Side-chain changes in an antibody Fv against a Maricaulis DCC family protein

The target was a thiol-disulfide oxidoreductase of the DCC family from Maricaulis. The site combined an acidic loop and a short helix with neighbouring strands that carried several arginines.

Target sequence: MTHANAVTAYYDDLCPICRHEMGAYVNKAPDLIRLHDCNGELPADIDRDAALASLHVRLPDGRVETGWSAFLAIWERMPEESRGLRWLARLTRPAPIRIVLNQIYLWLAPLRPRDRCRDGVCERPN

Starting Fv: VH: QVQLQESGPGLVKPSQTLSLTCSFSGFSFSTSNVAVGWIRQPSGKGLEWLAHIFSNNEKYYNPSLKSRLTISKDTSKNQVSLKITSVTAADTAVYFCAHISSVSSGMAYWGQGTLVTVSS VL: DIQMTQSTSSLSASVGDRVTITCRASQSIDKYLNWYQQKPGKAVKLLIYYASTLQSGVPSRFSGSGSGTDYTLTISSLQQEDFATYFCQQYLIYPLTFGQGTKLEIK

The predicted pose of the binder on its target:
């Protein structure tokens, strides 16, 4: 069921941490968070290498947020049981804080473990 | 603000390589995650997407022309180039370059277009 | 490839009229659709992206709607400057494809 305020998260399904985190968000807000594996087909406004490097989220008006701003869009949609995430979004939205956190996120993102697949063979990263 | 301008040869003989350059201002590949693309329009006909290139050098081509197309960018000069090999009269068109914003889904800014005629 | 069809190639209307231009995709495109305006001698202008979102600087008389395969561009009160050709374009999958265009002629 599609909600008018729903967002689509373009995430790396070969990243176990990313997969687990995005799955948790969908479990908490199934009508507001939709997932799209960026290892498959992507719309033309999203570059695959960029989407693999950082989270991309499509807002209801069609615009795409990336990095920390993408997480803010998800956290703002969390239910009352997860109001800490909504508070985190509120507290980190101001530009100086958001920019710093986005840089930290981008710096740490390449360190994520990723399942490796070549020619249909996948193995867990070390 | 954002501006794009195409430059090309005007006239190209059949079988030669058509080279086009898009010069732009108001954004840079080094400071934003954007794409610049090429679209053409034969006289009195519709628009045909040819190719585009992202800031990170990812390239996408129209499969119907892919073997003849090469897109490249020069980040320091704010330029994107398109080459079309083995041209024929069917390649006669107005060629546009356009900016694709990473935060907008459309080709938000287009150049004025440059006419290229393929003729003996 | 997703084929985009604009069934009306030319449409006549008077200033002040409400005008609707339609676009059909050969398969569902999930609102990944843009509308453009082209006037002779001018740069192509993006009007609507993501089926219904108005581009900055575009007059509010323009609106877009639709889902699945069927999309519309509406001009609520036609102005003299709206005489142009209008194209839809999908961006769900490569290659990017355009409708053939609808030329709006003012009586």

On the target, the loop and helix spanned E41 to A50, and the strands supplied Y10, R34, R58 and R63. Binder residues are marked VH or VL, and numbering is sequential along each chain. All structures and binding effects here were computed, and it would take experiments to confirm them. Each design was made from, and compared with, the best one up to that point, called the working design.

1. VH V103T changed a CDR-H3 valine that only grazed target R63 and V64. Against the target, the variant was predicted to perform better than the starting Fv, and it became the working design. The threonine kept just a faint contact with R63. A hydroxyl may have suited this lightly engaged position better than a methyl, but the contacts did not explain the gain.

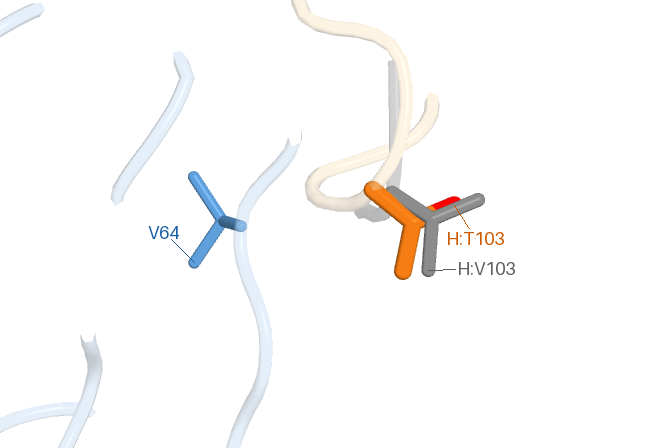
VH V103T near target V64, with the old side chain in gray, the new one in orange and the target in blue. Dashes in these pictures mark polar contacts in a single prediction; the description keeps to bonds found in a majority of the models.

2. VH H52Y was paired with VL D30N. The histidine had brushed target A44, while the aspartate had formed a salt bridge with target R34. The variant showed greatly reduced predicted binding and was dropped. It could not be placed reliably on the target. Losing the charge pair or crowding in a larger ring might each have been responsible.

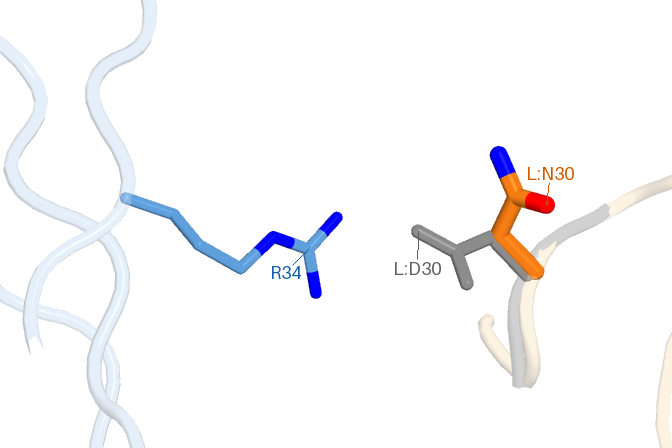
VL D30N beside target R34, with the variant overlaid on the earlier design's pose.

3. VH S102T added a methyl group to a CDR-H3 serine in light contact with target D45 and V64. The predicted consequence was weakened binding, so serine stayed. Threonine touched the same residues just as lightly, leaving no clear explanation, although a branched side chain may have fitted the loop less comfortably.

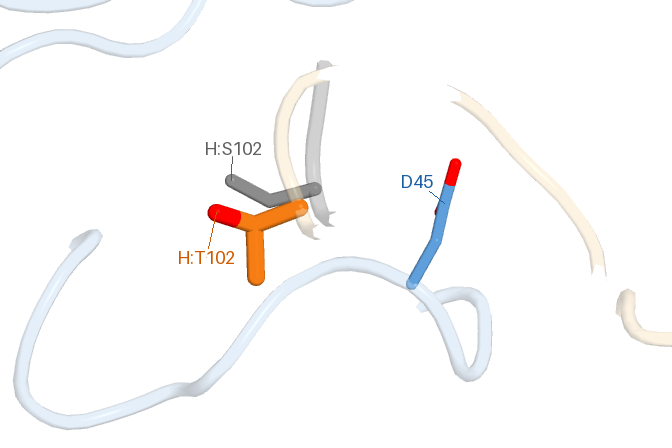
VH S102T next to target D45.

4. VH S105G came with VL Y32L. The serine had hydrogen-bonded to target D45, R58 and the G62 backbone. The CDR-L1 tyrosine had hydrogen-bonded to target Y10 and R58 while resting against P43 and R58. Where both changes were made, modelled affinity was roughly preserved, and the working design stayed as it was. Leucine kept the packing without the hydrogen bonds, glycine only skimmed D45, and VH S102 gained a backbone hydrogen bond with target V64. Either the lost bonds were worth little or gains offset them.

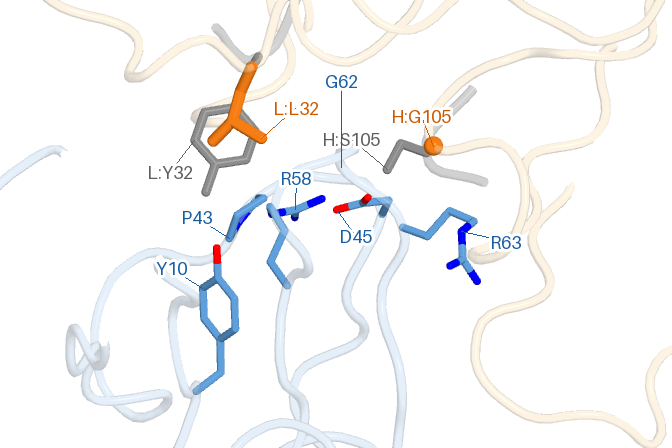
VL Y32L and VH S105G among target Y10, P43, D45, R58, G62 and R63.

5. VH N33D and VH Y60S altered two marginal contacts, the asparagine's with target A50, H56 and T66, and the tyrosine's with target D47 and R48. The variant was predicted to perform far worse than the working design and was set aside. No dependable binding arrangement emerged. An extra negative charge near the acidic loop was a plausible liability, but so was removal of the aromatic ring.

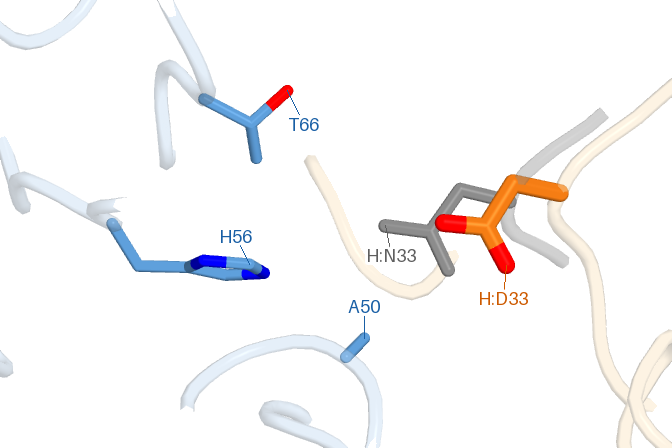
VH N33D with target A50, H56 and T66.

6. VH Y60F removed the hydroxyl from the tyrosine bordering target D47 and R48, and VH S102T again replaced the serine beside target D45 and V64. The pair showed sharply reduced binding in the prediction and was not kept. The modelled complex was too uncertain to read contacts from. S102T had already been unfavourable alone, and the larger drop hinted that losing the hydroxyl added to the cost.

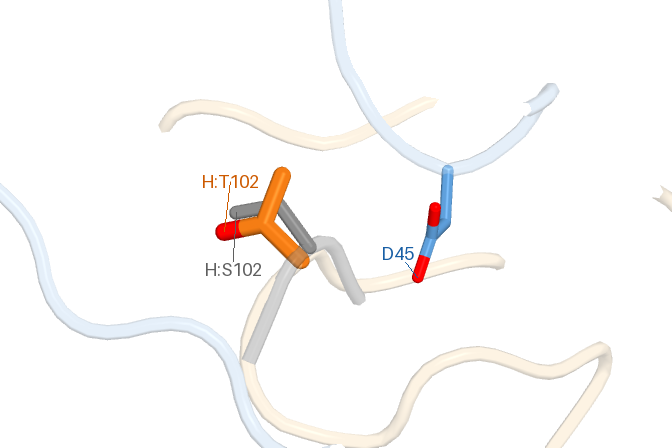
VH S102T and nearby target D45.

7. VL D30N was combined with VL Y94L. The aspartate had paired with target R34, and the CDR-L3 tyrosine had lain against target A44 and hydrogen-bonded to its backbone. The computed consequence was much weaker binding, and neither change was carried forward. The Fv had no well-defined position on the target. Both changes removed polar interacting groups, so the loss could not be pinned on one.

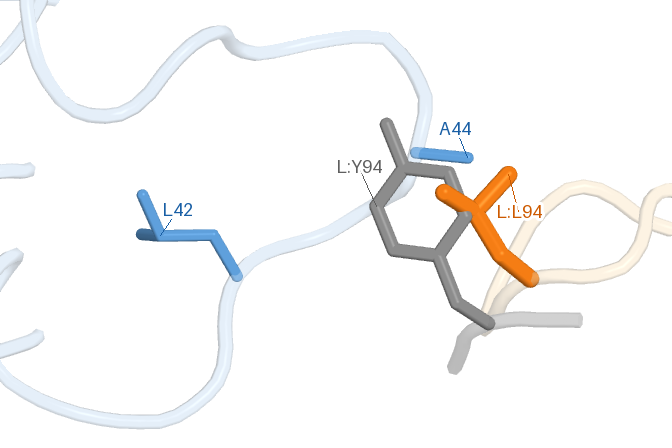
VL Y94L beside target L42 and A44.

8. VH Y60Q accompanied VL Y91F. VH Y60 had grazed target D47 and R48, while VL Y91 had packed against target D45 and shared a backbone hydrogen bond with A44. With these changes, predicted affinity fell steeply, and both tyrosines stayed. There was no trustworthy pose to inspect. Phenylalanine could in principle have kept the backbone bond, which pointed toward the missing VL hydroxyl or the replacement of VH Y60.

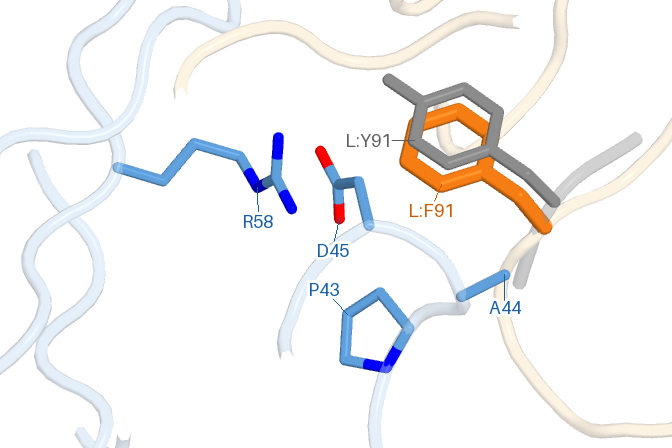
VL Y91F with target P43, A44, D45 and R58.

9. VH E58R was made together with VL Y32L. The CDR-H2 glutamate had sat against the like charges of target D47 and D49, and the tyrosine had engaged target Y10, P43 and R58. The variant was modelled as performing worse than the working design and was dropped. Arginine packed against target D47, formed a salt bridge with D49 and hydrogen-bonded to N126, but also approached the positive R48. Leucine kept only the packing, and VH S105 lost its hydrogen bond to target R58. The new repulsion or the lost bonds may have outweighed the salt bridge.

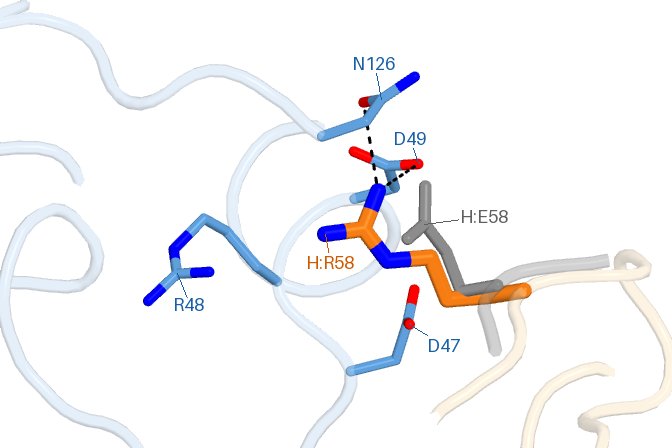
VH E58R among target D47, R48, D49 and N126.

10. VL Y32S and VL L96A shrank two side chains, the first in contact with target Y10, P43 and R58 and the second with target A44. The variant showed far poorer predicted binding and was discarded. Its placement on the target was unresolved. Unlike leucine at VL 32, serine probably lacked the bulk to cover P43 and R58, and alanine may have left a gap beside A44.

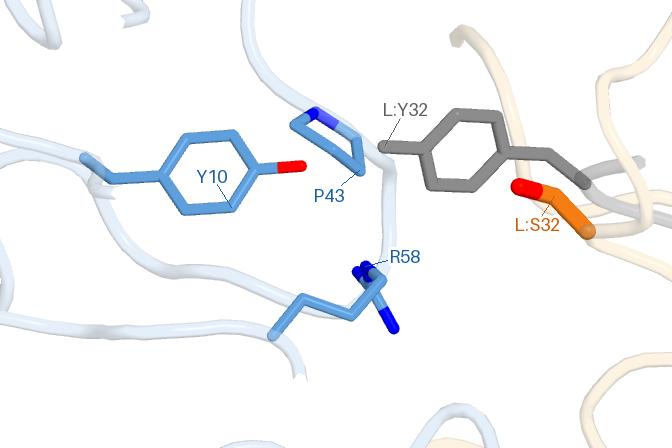
VL Y32S facing target Y10, P43 and R58.

11. VH N56Q was joined by VH S105G. The CDR-H2 asparagine had hydrogen-bonded to target D47, and the serine to target D45, R58 and G62. The predicted consequence was strengthened binding, and both changes entered the working design. Glutamine lay against target D47 and D49, glycine made no lasting contact, and VH E58 stopped packing against D47. Reaching D49 or easing an acid-to-acid contact might have helped, though neither change could be credited alone.

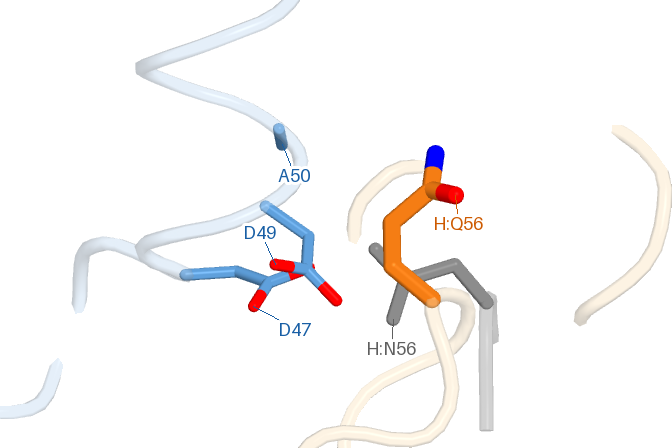
VH N56Q near target D47, D49 and A50.

12. VH F54I replaced a CDR-H2 ring that by then rested on target I46 and D47. Where this single change was made, computed affinity dropped heavily, so phenylalanine was retained. No convincing complex was obtained. Isoleucine is also hydrophobic, which suggested that the loop needed the ring's broad, flat surface.

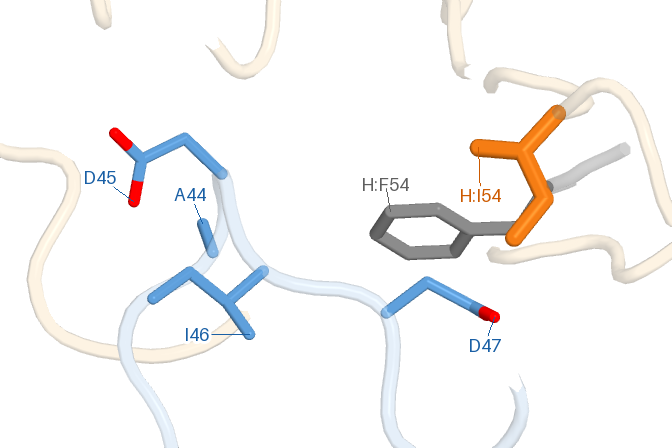
VH F54I along target A44, D45, I46 and D47.

13. VH Q56S was paired with the framework change VL Y49W. The glutamine had packed against target D47 and D49, and the tyrosine against target R63. The variant was predicted to perform better than the working design and replaced it. Serine hydrogen-bonded to D47 while still touching D49, and tryptophan covered target G62 as well as R63. Both were plausible contributors, since a hydroxyl pairs well with a carboxylate and an indole offers arginine a wide face.

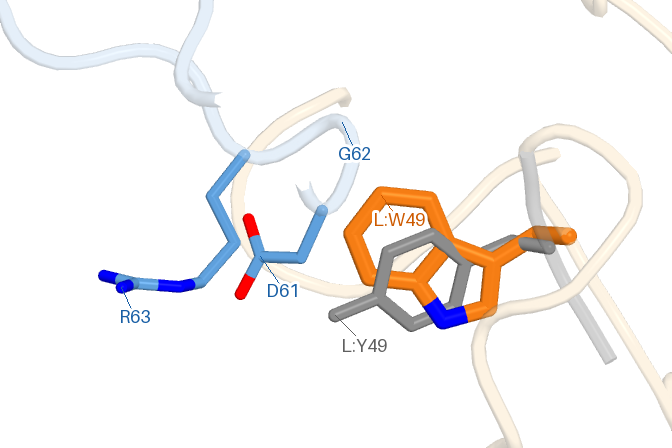
VL Y49W beside target D61, G62 and R63.

14. VL W49E put an acid in place of the indole lying on target G62 and R63. The variant showed greatly reduced modelled binding, and tryptophan stayed. Glutamate found no stable partner on the target, despite the nearby arginine. This position apparently depended on aromatic packing more than on opposite charge.

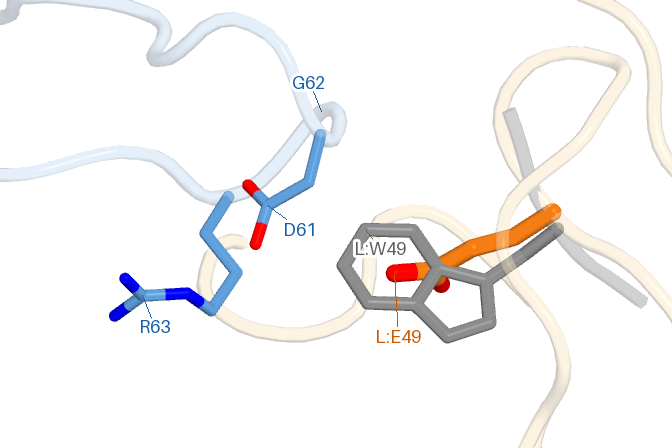
VL W49E with target D61, G62 and R63.

15. VL D30F came with VL W49Y. The aspartate by then only brushed target R34, while the tryptophan covered target G62 and R63. The expected consequence was much weaker binding, and the pair was rejected. Phenylalanine made no consistent contact and tyrosine touched only R63, although VH T103 gained a backbone hydrogen bond with target V64. Reduced coverage, the lost acid or an unpartnered hydrophobic ring could each have contributed.

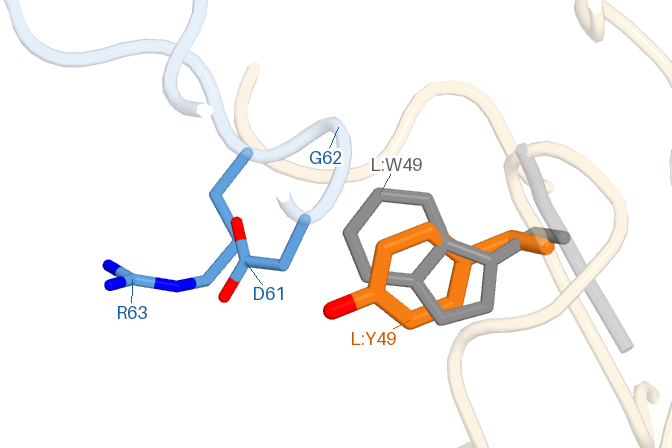
VL W49Y near target D61, G62 and R63.

16. VH S56N restored the starting residue where serine had hydrogen-bonded to target D47 and packed against D49. With this change, predicted affinity slid a long way, so serine was kept. Asparagine still bonded to D47 but lost the D49 contact, and VH E58 again pressed against D47. This mirrored design 11 and suggested that the D49 contact, or the placement of the neighbouring glutamate, mattered beyond the hydrogen bond.

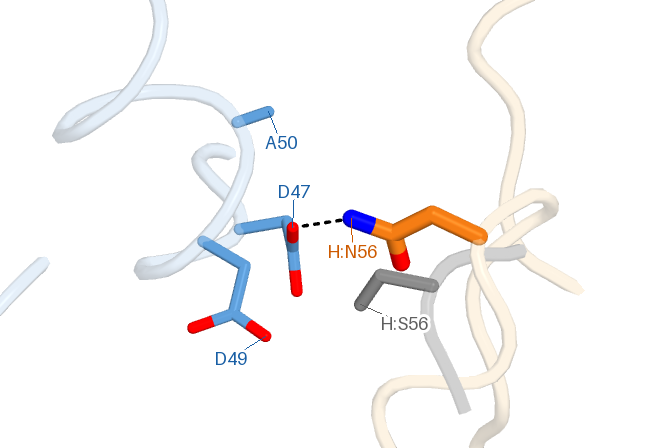
VH S56N beside target D47, D49 and A50.

The best overall was design 13, which differed from the start by VH N56S, VH V103T, VH S105G and VL Y49W. It was predicted to bind far better than the starting Fv, with a confidently modelled interface.

Final Fv: VH: QVQLQESGPGLVKPSQTLSLTCSFSGFSFSTSNVAVGWIRQPSGKGLEWLAHIFSSNEKYYNPSLKSRLTISKDTSKNQVSLKITSVTAADTAVYFCAHISSTSGGMAYWGQGTLVTVSS VL: DIQMTQSTSSLSASVGDRVTITCRASQSIDKYLNWYQQKPGKAVKLLIWYASTLQSGVPSRFSGSGSGTDYTLTISSLQQEDFATYFCQQYLIYPLTFGQGTKLEIK

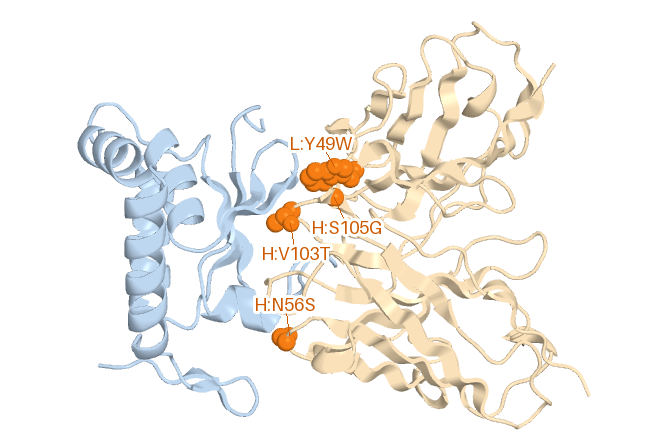
The whole final complex, with the target in pale blue, the binder in pale orange and the side chains that differ from the start as orange spheres.

Along the target's acidic stretch, the predictions favoured an aromatic ring at VH 54 over D45 to D47 and a small hydrogen-bond donor at VH 56 that met both D47 and D49. VH N33 bonded to target H56 and the D47 backbone, while VL Y91, Y94 and L96 gathered around target A44. In CDR-H3 the preferences were serine at VH 102 and threonine at VH 103, with glycine accommodated at VH 105.

Toward the strands, the favoured design relied on aromatics: VL W49 on target G62 and R63, VL Y50 on target R58, D61 and G62, and VL Y32 on target Y10, P43 and R58. VL T53 added a hydrogen bond to the target D61 backbone.

The predictions argued directly against isoleucine at VH 54, asparagine at VH 56, threonine at VH 102 and glutamate at VL 49. Replacing VH Y60 or VL D30 always went with large predicted losses, though only paired changes were tried. Overall, they favoured keeping broad packing and well-placed small polar groups over adding a charge simply because its opposite lay nearby.